# Residue replacements in an antibody Fv against a Leifsonia LuxR-family regulatory protein

Target, a LuxR-family regulatory protein from unclassified Leifsonia: MAPVLDSRLPTAEGKALLTLRELSVLDGLLDGCSTPQLAARFDVSVNTVKSHLGSIYRKLAVSNRAEAVKAALHHRLLTNKE

Starting Fv, numbered sequentially along each chain: VH: QVQLVQSGAEVKKPGSSVKVSCKASGGTFSDLDISWVRQAPGQGLEWMGWINTELGILNYAQKFQGRVIITADESSNTAYMELNSLKSEDTAVYYCAKRGAVRTPTGRPEGSVALNIWGQGTMVTVSS VL: DIVLTQTPLSLPVSLGDQASISCRSSQSLLDVSGNNRLHWYLQKPGQSPKLLIYKASNRFSGVPDRFSGSGSGTDFTLKISRVEAEDLGVYFCSQNNPYPPITFGAGTKLELK

This is the structural model for those sequences.
């Protein structure tokens, strides 16, 4: 059974929840993927990945990928089971 | 093409410390992303911790918390694992390993989710 | 911690046999991207582990097509269609769900009868 992903996540300021694509991009950051590698993974342009990153950073109230990954680990943003 | 080369075998007395190095070379990278895994003789694999210098990550397995120190020197592309207060049960081969690139079915490079580049291992023997 | 249970722990074969190894996870390994974070390694005596299969079913570069992985969620299988001498050794499954720790199965020793 494939779990239904719950994209609703706690955010610091009550911002909109991360989308499934944004969660997938964040997951790839944790895996150590570069922006071009993420673009290849999702078959999109590098600029599209950068747009997703900007949205993630805004929604998580962080400034860069390291902060985004730390927020994901701290708040357990990437799990849909437990 | 990335290779991980570890320091040589060590024989240690109980209560002492060991520091194993892991130098990354060959290929292009801008950070260190190294996990440490050990294997006691005849036993399975045990993850000890992970450092990623670009992401600012340093995580230790709970079993080793307080005894293990993982560090990195980006200028030399070398990661280190230090294990303190050694006991005979710490006798093991210690590996460093990293996630390297893989290629999608269309040939595009992609970050690997799996540890696909391993060092040769460092035997650490703890005996009185 | 996610527990991976491998069966069998020892698998005696004759060369040319088909071999099948099971790995069962205490939790689903399906991530938010729809990938199963289950990987298979072969460790030959005196060597480092070598990656065979990543994300349940993808053969790593240079791995012969006689190796295949399948499964999803909690149940995974590695198959070798025709065992060769170079395939002998210990097979480990491993998970790296986004959160530490990474864990490994206990291993399956593939050995000659």
């Amino acid at each position: 059974m494939a779990p239904v992903l719950d994209s609703r996540l706690p955010t610091a300021e009550g911002k909109a929840l991360l989308t499934l694509r944004e969660l997938s991009v964040l997951d790839g950051l944790l895996d150590g993927c570069s922006t071009p590698q993420l673009a290849a993974r999702f078959d999109v342009s590098v600029n599209t990945v950068k747009s997703h990153l900007g949205s993630i950073y805004r929604k998580l109230a962080v400034s860069n990928r390291a902060e985004a990954v730390k927020a994901a680990l701290h708040h357990r943003l990437l799990t849909n089971k437990e | 093409q990335v290779q991980l080369v570890q320091s040589g075998a060590e024989v240690k007395k109980p209560g002492s410390s060991v520091k194993v190095s892991c130098k990354a070379s060959g290929g292009t990278f801008s950070d260190l992303d190294i996990s440490w895994v050990r294997q006691a003789p005849g036993q399975g694999l045990e993850w000890m911790g992970w450092i990623n210098t670009e992401l600012g990550i340093l995580n230790y397995a709970q079993k080793f918390q307080g005894r293990v120190i993982i560090t990195a020197d980006e200028s030399s592309n070398t990661a280190y694992m230090e294990l303190n207060s050694l006991k005979s049960e710490d006798t093991a081969v210690y590996y460093c390993a990293k996630r390297g690139a893989v290629r999608t079915p269309t040939g595009r490079p992609e970050g690997s989710v799996a540890l696909n580049i391993w060092g040769q291992g460092t035997m650490v023997t703890v005996s009185s | 911690d996610i527990v991976l249970t491998q069966t069998p722990l020892s698998l005696p074969v004759s060369l040319g046999d088909q071999a099948s190894i099971s790995c069962r996870s205490s939790q689903s390994l399906l991530d938010v991207s729809g990938n199963n974070r289950l990987h298979w390694y072969l460790q030959k005596p005196g060597q480092s582990p070598k990656l065979l299969i990543y994300k349940a079913s993808n053969r790593f570069s240079g791995v012969p097509d006689r190796f295949s992985g399948s499964g999803s969620g909690t149940d995974f299988t590695l198959k070798i269609s025709r065992v060769e001498a170079e395939d002998l050794g210990v097979y480990f499954c491993s998970q790296n769900n986004p959160y530490p720790p990474i864990t490994f199965g206990a291993g399956t020793k593939l050995e000659l009868k």

All structures and binding changes here were computed predictions, not measurements.

## Step 1: heavy-chain G111P + V113K, light-chain S28N

Versus the starting design, this variant was predicted to be much the stronger binder, and it became the template. Where the start had no reliable placement, heavy-chain P111 in CDR-H3 now rested against target D31 and C33. Heavy-chain K113 formed salt bridges with target D27 and D31, a plausible charge match despite target R41 nearby. Light-chain N28 only grazed target E82. No single replacement could be credited.

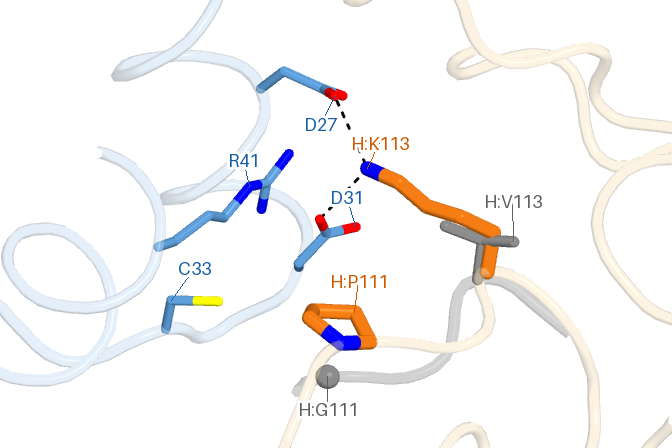
Heavy-chain G111P + V113K with target D27, D31, C33 and R41, the old binder overlaid on the new pose (old side chains gray, new orange, target blue). Only one of the repeated predictions is pictured each time, with dashes for its possible hydrogen bonds; some don't hold up in repeat predictions, and the text doesn't count them.

## Step 2: heavy-chain I57W

Taken on its own, I57W appeared to strongly disfavor predicted binding. The CDR-H2 isoleucine had leaned on target L73, and with tryptophan the complex lost its defined arrangement. The indole was probably too bulky there.

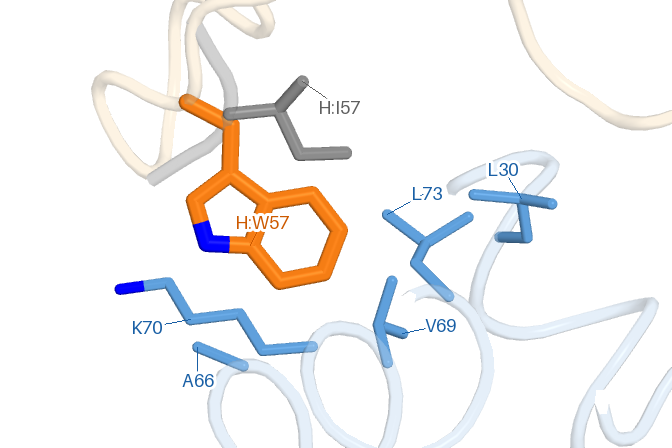
Heavy-chain I57W overlaid on the template's pose, with target L30, A66, V69, K70 and L73.

## Step 3: heavy-chain R108W + K113I, light-chain L30S

Given these replacements, the Fv was expected to bind far worse, and it could not be placed reliably. Heavy-chain R108 had hydrogen-bonded to the target A40 backbone, while light-chain L30 had only brushed target N80. Isoleucine could not reproduce heavy-chain K113's salt bridges to target D27 and D31, a plausible but unisolated cause.

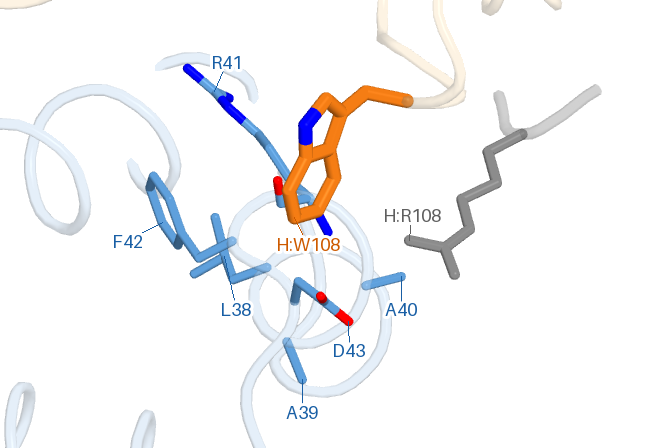
Heavy-chain R108W overlaid on the template's pose, with target L38 through D43.

## Step 4: heavy-chain I57V + P111S, light-chain D31S

Following these replacements, the Fv was predicted to bind much less tightly, without a settled pose. Both heavy-chain changes reduced nonpolar surface, where I57 had met target L73 and P111 had met target D31 and C33. Any relief from removing light-chain D31's negative charge beside target D27 was apparently insufficient.

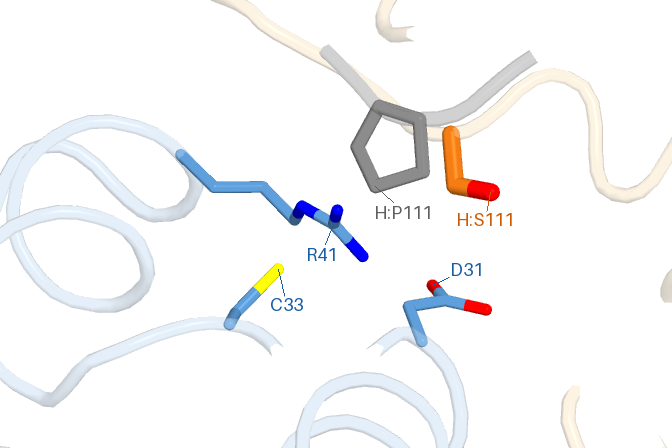
Heavy-chain P111S with target D31, C33 and R41.

## Step 5: heavy-chain L55D, light-chain L30Q + Y99P

Predicted affinity fell sharply, and no dependable complex emerged. Aspartate put a charge where heavy-chain L55 had touched hydrophobic target L30 and V69. Proline displaced light-chain Y99 in CDR-L3, which had lain against target L73, R76, L78 and T79 and hydrogen-bonded to that loop's backbone. Either change seemed costlier than losing light-chain L30's marginal contact.

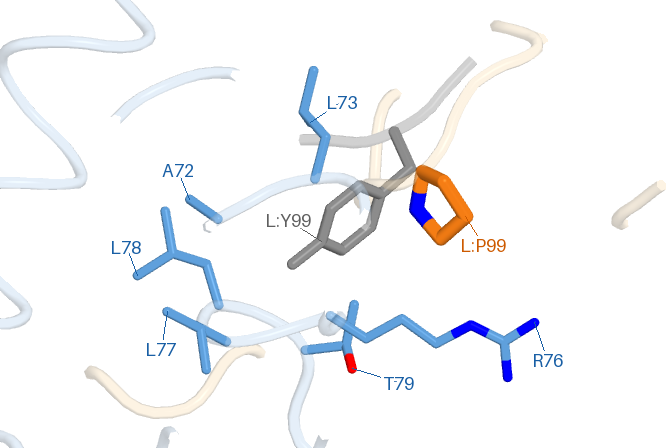
Light-chain Y99P with target A72, L73 and R76 through T79.

## Step 6: heavy-chain L55T + R99I, light-chain D31N

Versus the template, this variant was modelled as a far weaker binder with no clear pose. Heavy-chain R99 in CDR-H3 had salt-bridged target D31 and hydrogen-bonded to the target L30 backbone, which an isoleucine side chain cannot do. Heavy-chain T55 also offered less hydrophobic surface to target L30 and V69. Neutralizing light-chain D31 did not rescue the combination.

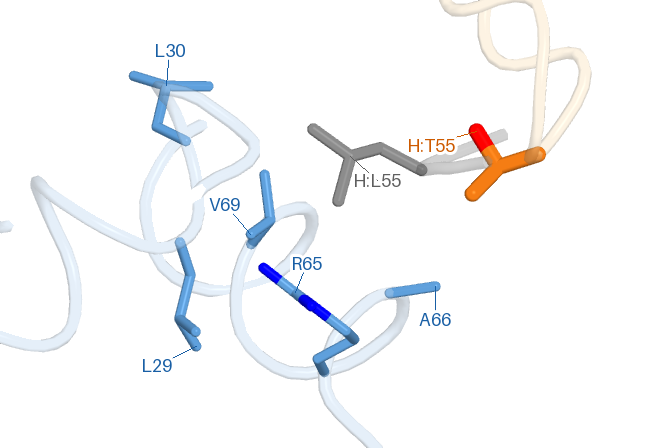
Heavy-chain L55T overlaid on the template's pose, with target L29, L30, R65, A66 and V69.

## Step 7: light-chain P98Y

By itself, P98Y appeared to favor predicted binding, and it joined the template. The CDR-L3 proline had contacted only target L78. Tyrosine kept that contact, reached target D27 and L30, and hydrogen-bonded to D27, so a ring with a polar tip seemed suited to this mixed surface. Light-chain V32 also gained contact with target D27, although heavy-chain I57 left target L73 and light-chain Y99 lost its bond to the target T79 backbone.

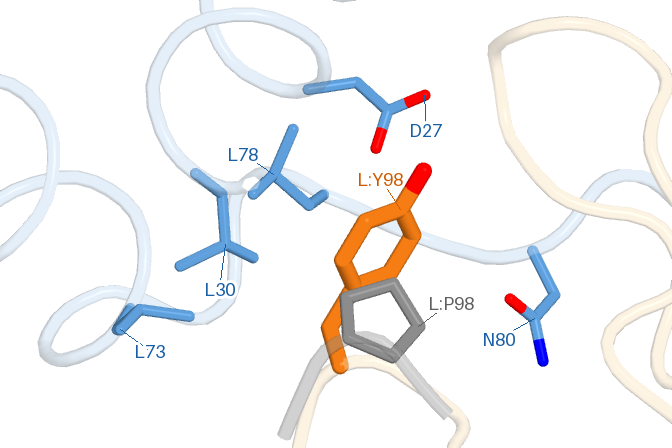
Light-chain P98Y with target D27, L30, L73, L78 and N80.

## Step 8: heavy-chain G56H + R99K, light-chain Y99F

With these replacements, the Fv was expected to bind far worse, and its placement became uncertain. Histidine added bulk where heavy-chain G56 had skimmed target K70. Lysine retained heavy-chain R99's charge, but perhaps not its ability to engage both target D31 and the L30 backbone. Phenylalanine removed light-chain Y99's hydroxyl, a possible partner for the target L77 and L78 backbone. The effects could not be separated.

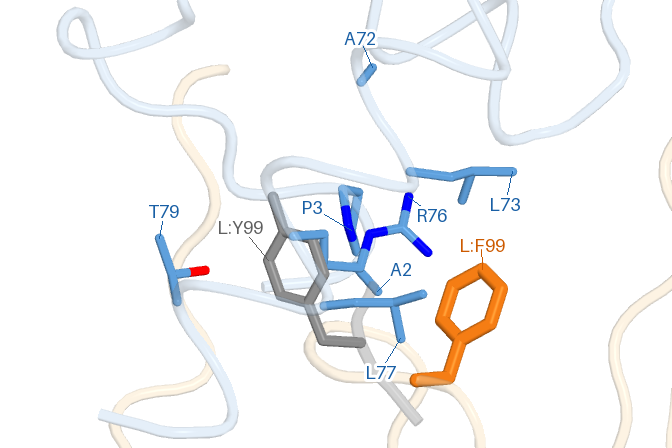
Light-chain Y99F with target residues including L73, R76, L77 and T79.

## Step 9: light-chain N35D

Following N35D, the Fv was predicted to bind about as tightly as the template, which was retained. Neither residue at this CDR-L1 position contacted the target consistently. Gains elsewhere, including a salt bridge from light-chain R37 to target D31, may have offset the contacts lost between heavy-chain L55 and target L30 and between light-chain V32 and target L78.

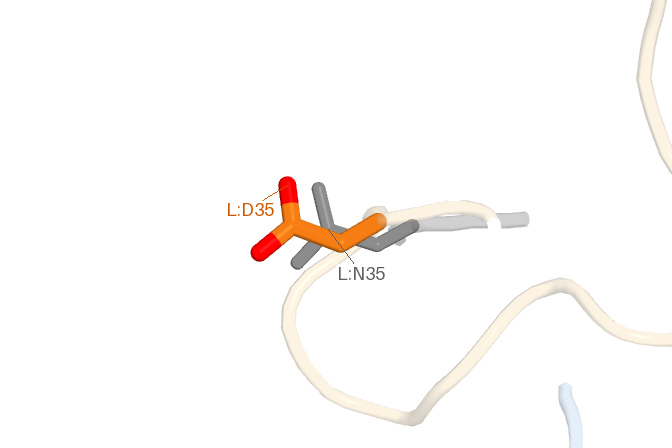
Light-chain N35D, with no target residue near enough to draw.

## Step 10: light-chain G34L

Predicted affinity for G34L stayed about the same, and it was not kept. Neither glycine nor leucine at this CDR-L1 position made lasting target contact, so the added hydrophobic surface apparently had no partner.

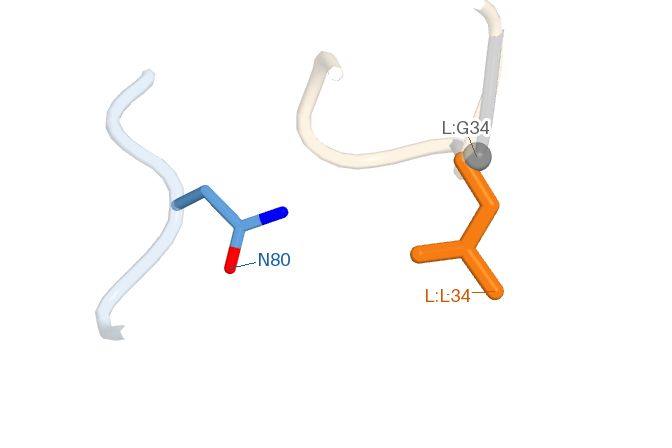
Light-chain G34L with target N80.

## Step 11: heavy-chain D31N, light-chain N35D + I102Y

Versus the template, this variant was predicted to be the stronger binder, and all three replacements were carried forward. Heavy-chain position 31 and light-chain position 102 lacked consistent target contact before and after, while light-chain D35 sat near like-charged target D27.

Elsewhere, light-chain R37 gained a salt bridge to target D31, and heavy-chain R99 pressed against the same residue. Heavy-chain K113 no longer lay near target R41, and light-chain Y99 lost its bond to the target L77 backbone. Both gains had also appeared with N35D alone, without benefit, so the contacts did not clearly explain the improvement.

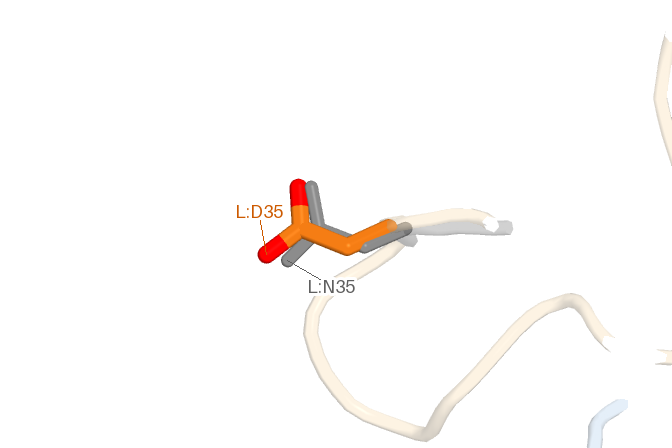
Light-chain N35D, with no target residue within drawing range.

## Step 12: heavy-chain G56D

Taken alone, G56D appeared roughly neutral for predicted binding and was left out. Aspartate turned a glancing CDR-H2 contact with target K70 into a salt bridge, and heavy-chain E54 gained one with target R65. Heavy-chain L55 lost contact with target A66, however. That loss, or the cost of stripping water from the charges, may have cancelled the gains.

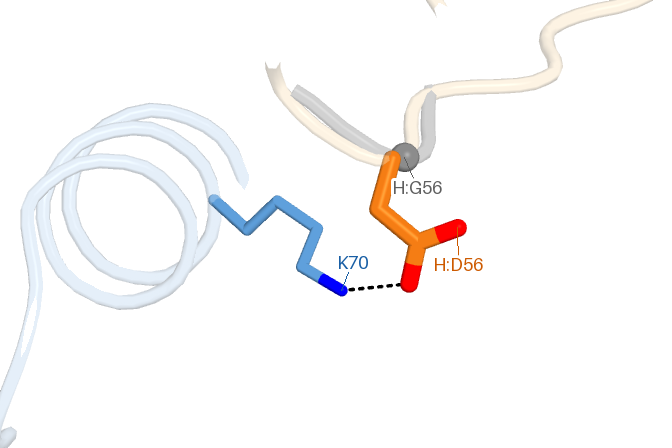
Heavy-chain G56D with target K70.

## Step 13: heavy-chain R99W

Given R99W, the Fv was expected to bind far worse. Tryptophan still touched target D31, but the salt bridge and the hydrogen bond to the target L30 backbone disappeared, as did heavy-chain I57's contact with target K70. Alongside the earlier isoleucine and lysine combinations, this suggested a need for both arginine's charge and its hydrogen-bonding geometry.

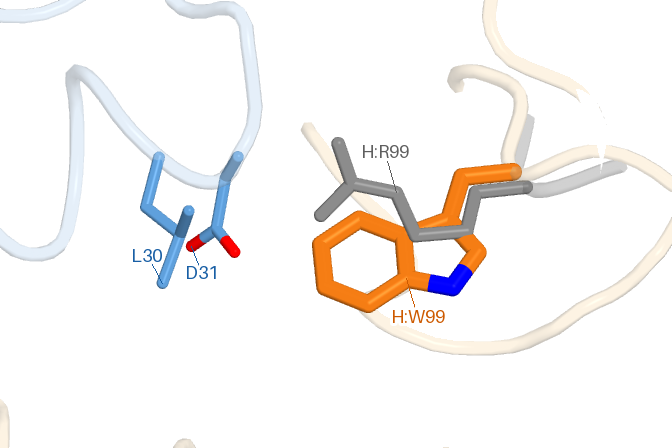
Heavy-chain R99W with target L30 and D31.

## Step 14: light-chain N97T

After N97T, modelled binding was about as tight as before, and the template stood. This CDR-L3 position traded a hydrogen bond with target N80 for a packing contact, while heavy-chain I57 lost touch with target K70. That hydrogen bond therefore seemed replaceable.

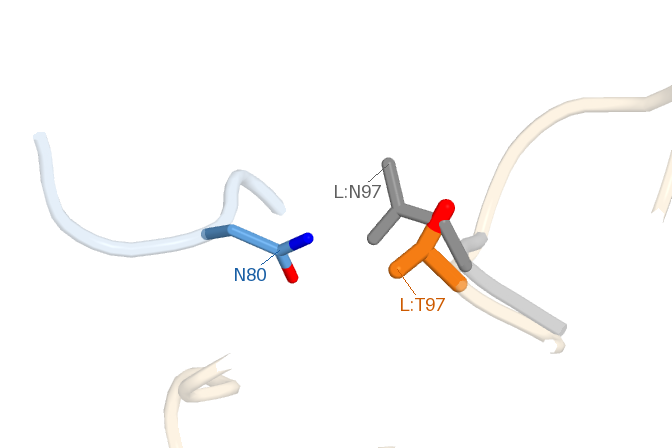
Light-chain N97T with target N80.

## Step 15: light-chain Y99S

Predicted affinity for Y99S dropped steeply. Tyrosine had covered target L73, R76 and L78 and hydrogen-bonded to the L78 backbone. Serine merely brushed target R76 and T79, presumably too short to do either job despite its hydroxyl. Packing was also lost between heavy-chain I57 and target K70, and between heavy-chain R99 and target D31.

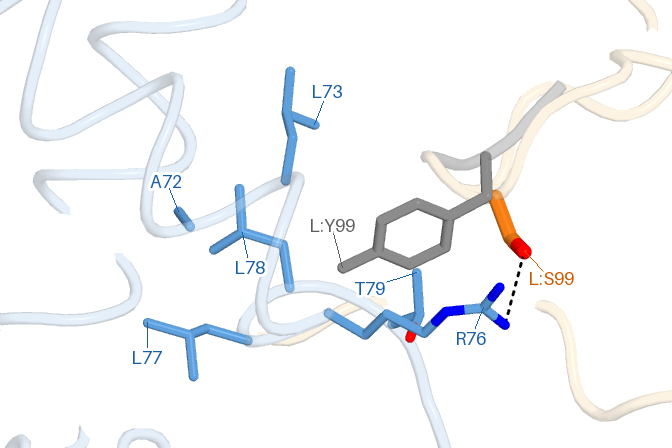
Light-chain Y99S with target A72, L73 and R76 through T79.

## Step 16: light-chain Y99W

Versus the template, Y99W was computed to be the weaker binder. Tryptophan kept contact with target L73 and R76 but lost both the packing and the backbone hydrogen bond at target L78. Heavy-chain L55 also left target A66. The setback was smaller than with serine, suggesting that an aromatic ring supplied part of tyrosine's contribution.

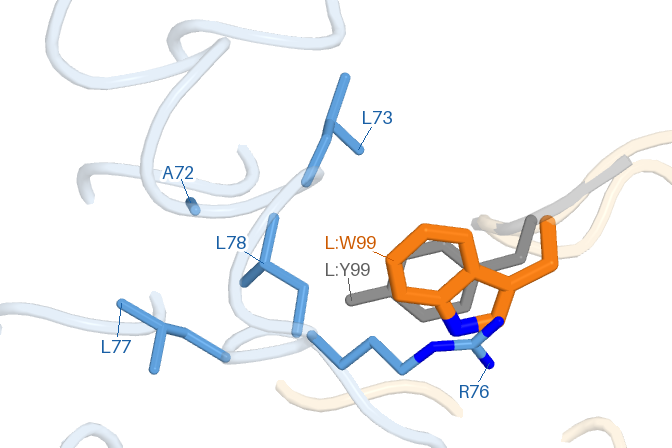
Light-chain Y99W with target A72, L73, R76, L77 and L78.

## Step 17: heavy-chain L55R + G56S, light-chain Y99G

Taken together, these replacements appeared to strongly disfavor predicted binding, leaving no trustworthy pose. Arginine brought charge to heavy-chain L55's nonpolar site on target L30, A66 and V69, and serine enlarged heavy-chain position 56 near target K70. Glycine removed light-chain Y99's entire side chain, which, judging from Y99S, might have been damaging enough alone.

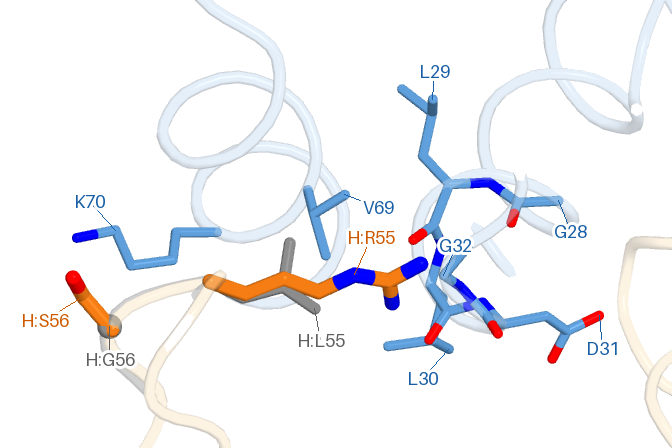
Heavy-chain L55R + G56S overlaid on the template's pose, with target G28 through G32, V69 and K70.

## Step 18: light-chain N28D + L29K + R37Y

With these CDR-L1 replacements, the Fv was expected to bind far worse, and its position was unresolved. Light-chain N28 had hydrogen-bonded to the target K81 backbone, and light-chain L29 had grazed target N80. Losing light-chain R37's salt bridges to target D27 and D31 was a likely contributor, though it was not tested separately.

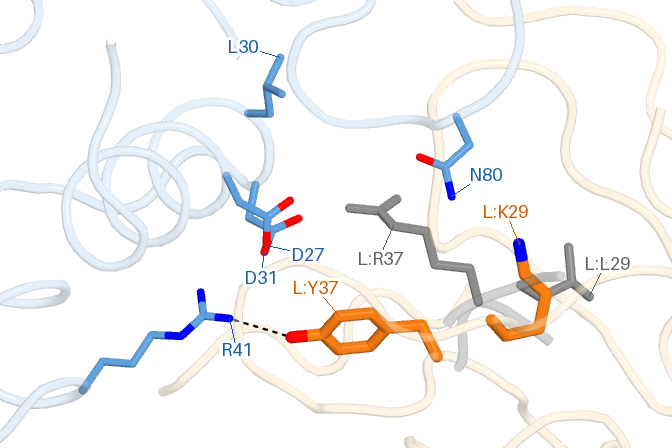
Light-chain R37Y + L29K with target D27, L30, D31, R41 and N80.

## The resulting design and what the target wanted

The best design came from step 11 and was predicted to bind far better than the start, with a confidently modelled interface. It carried heavy-chain D31N + G111P + V113K and light-chain S28N + N35D + P98Y + I102Y.

Final sequence: VH: QVQLVQSGAEVKKPGSSVKVSCKASGGTFSNLDISWVRQAPGQGLEWMGWINTELGILNYAQKFQGRVIITADESSNTAYMELNSLKSEDTAVYYCAKRGAVRTPTGRPEPSKALNIWGQGTMVTVSS VL: DIVLTQTPLSLPVSLGDQASISCRSSQNLLDVSGDNRLHWYLQKPGQSPKLLIYKASNRFSGVPDRFSGSGSGTDFTLKISRVEAEDLGVYFCSQNNYYPPYTFGAGTKLELK

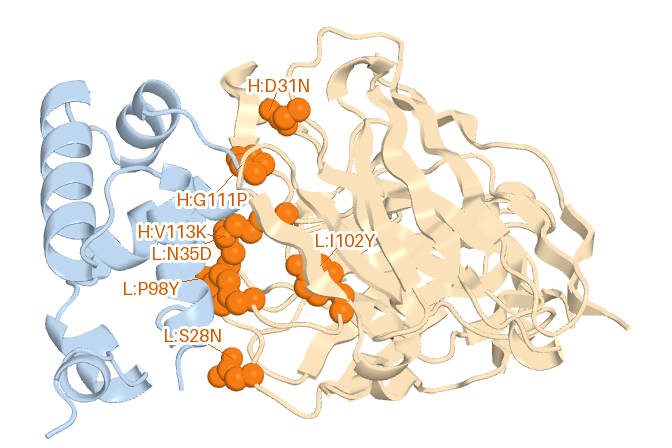
The whole final complex, with the target pale blue, the binder pale orange and side chains that differ from the start as orange spheres.

The predictions favored positive side chains facing target D27 and D31: arginine at heavy-chain 99, lysine at heavy-chain 113 and arginine at light-chain 37. Only the first was tested alone. They also favored tyrosines at light-chain 98 and 99, which combined ring packing with hydrogen bonds to target D27 and the target L78 backbone, respectively.

Around these, the preferred heavy-chain residues were nonpolar and moderately sized: L55 against target L30, A66 and V69, I57 against target K70, and P111 against target D31 and C33. The evidence for L55 and P111 came only from combined replacements.

The predictions argued against removing those positive charges, putting tryptophan at heavy-chain 57 or 99, or replacing light-chain Y99, and more tentatively against polar or charged residues at heavy-chain 55. Extra salt bridges to target R65 and K70 brought no predicted gain.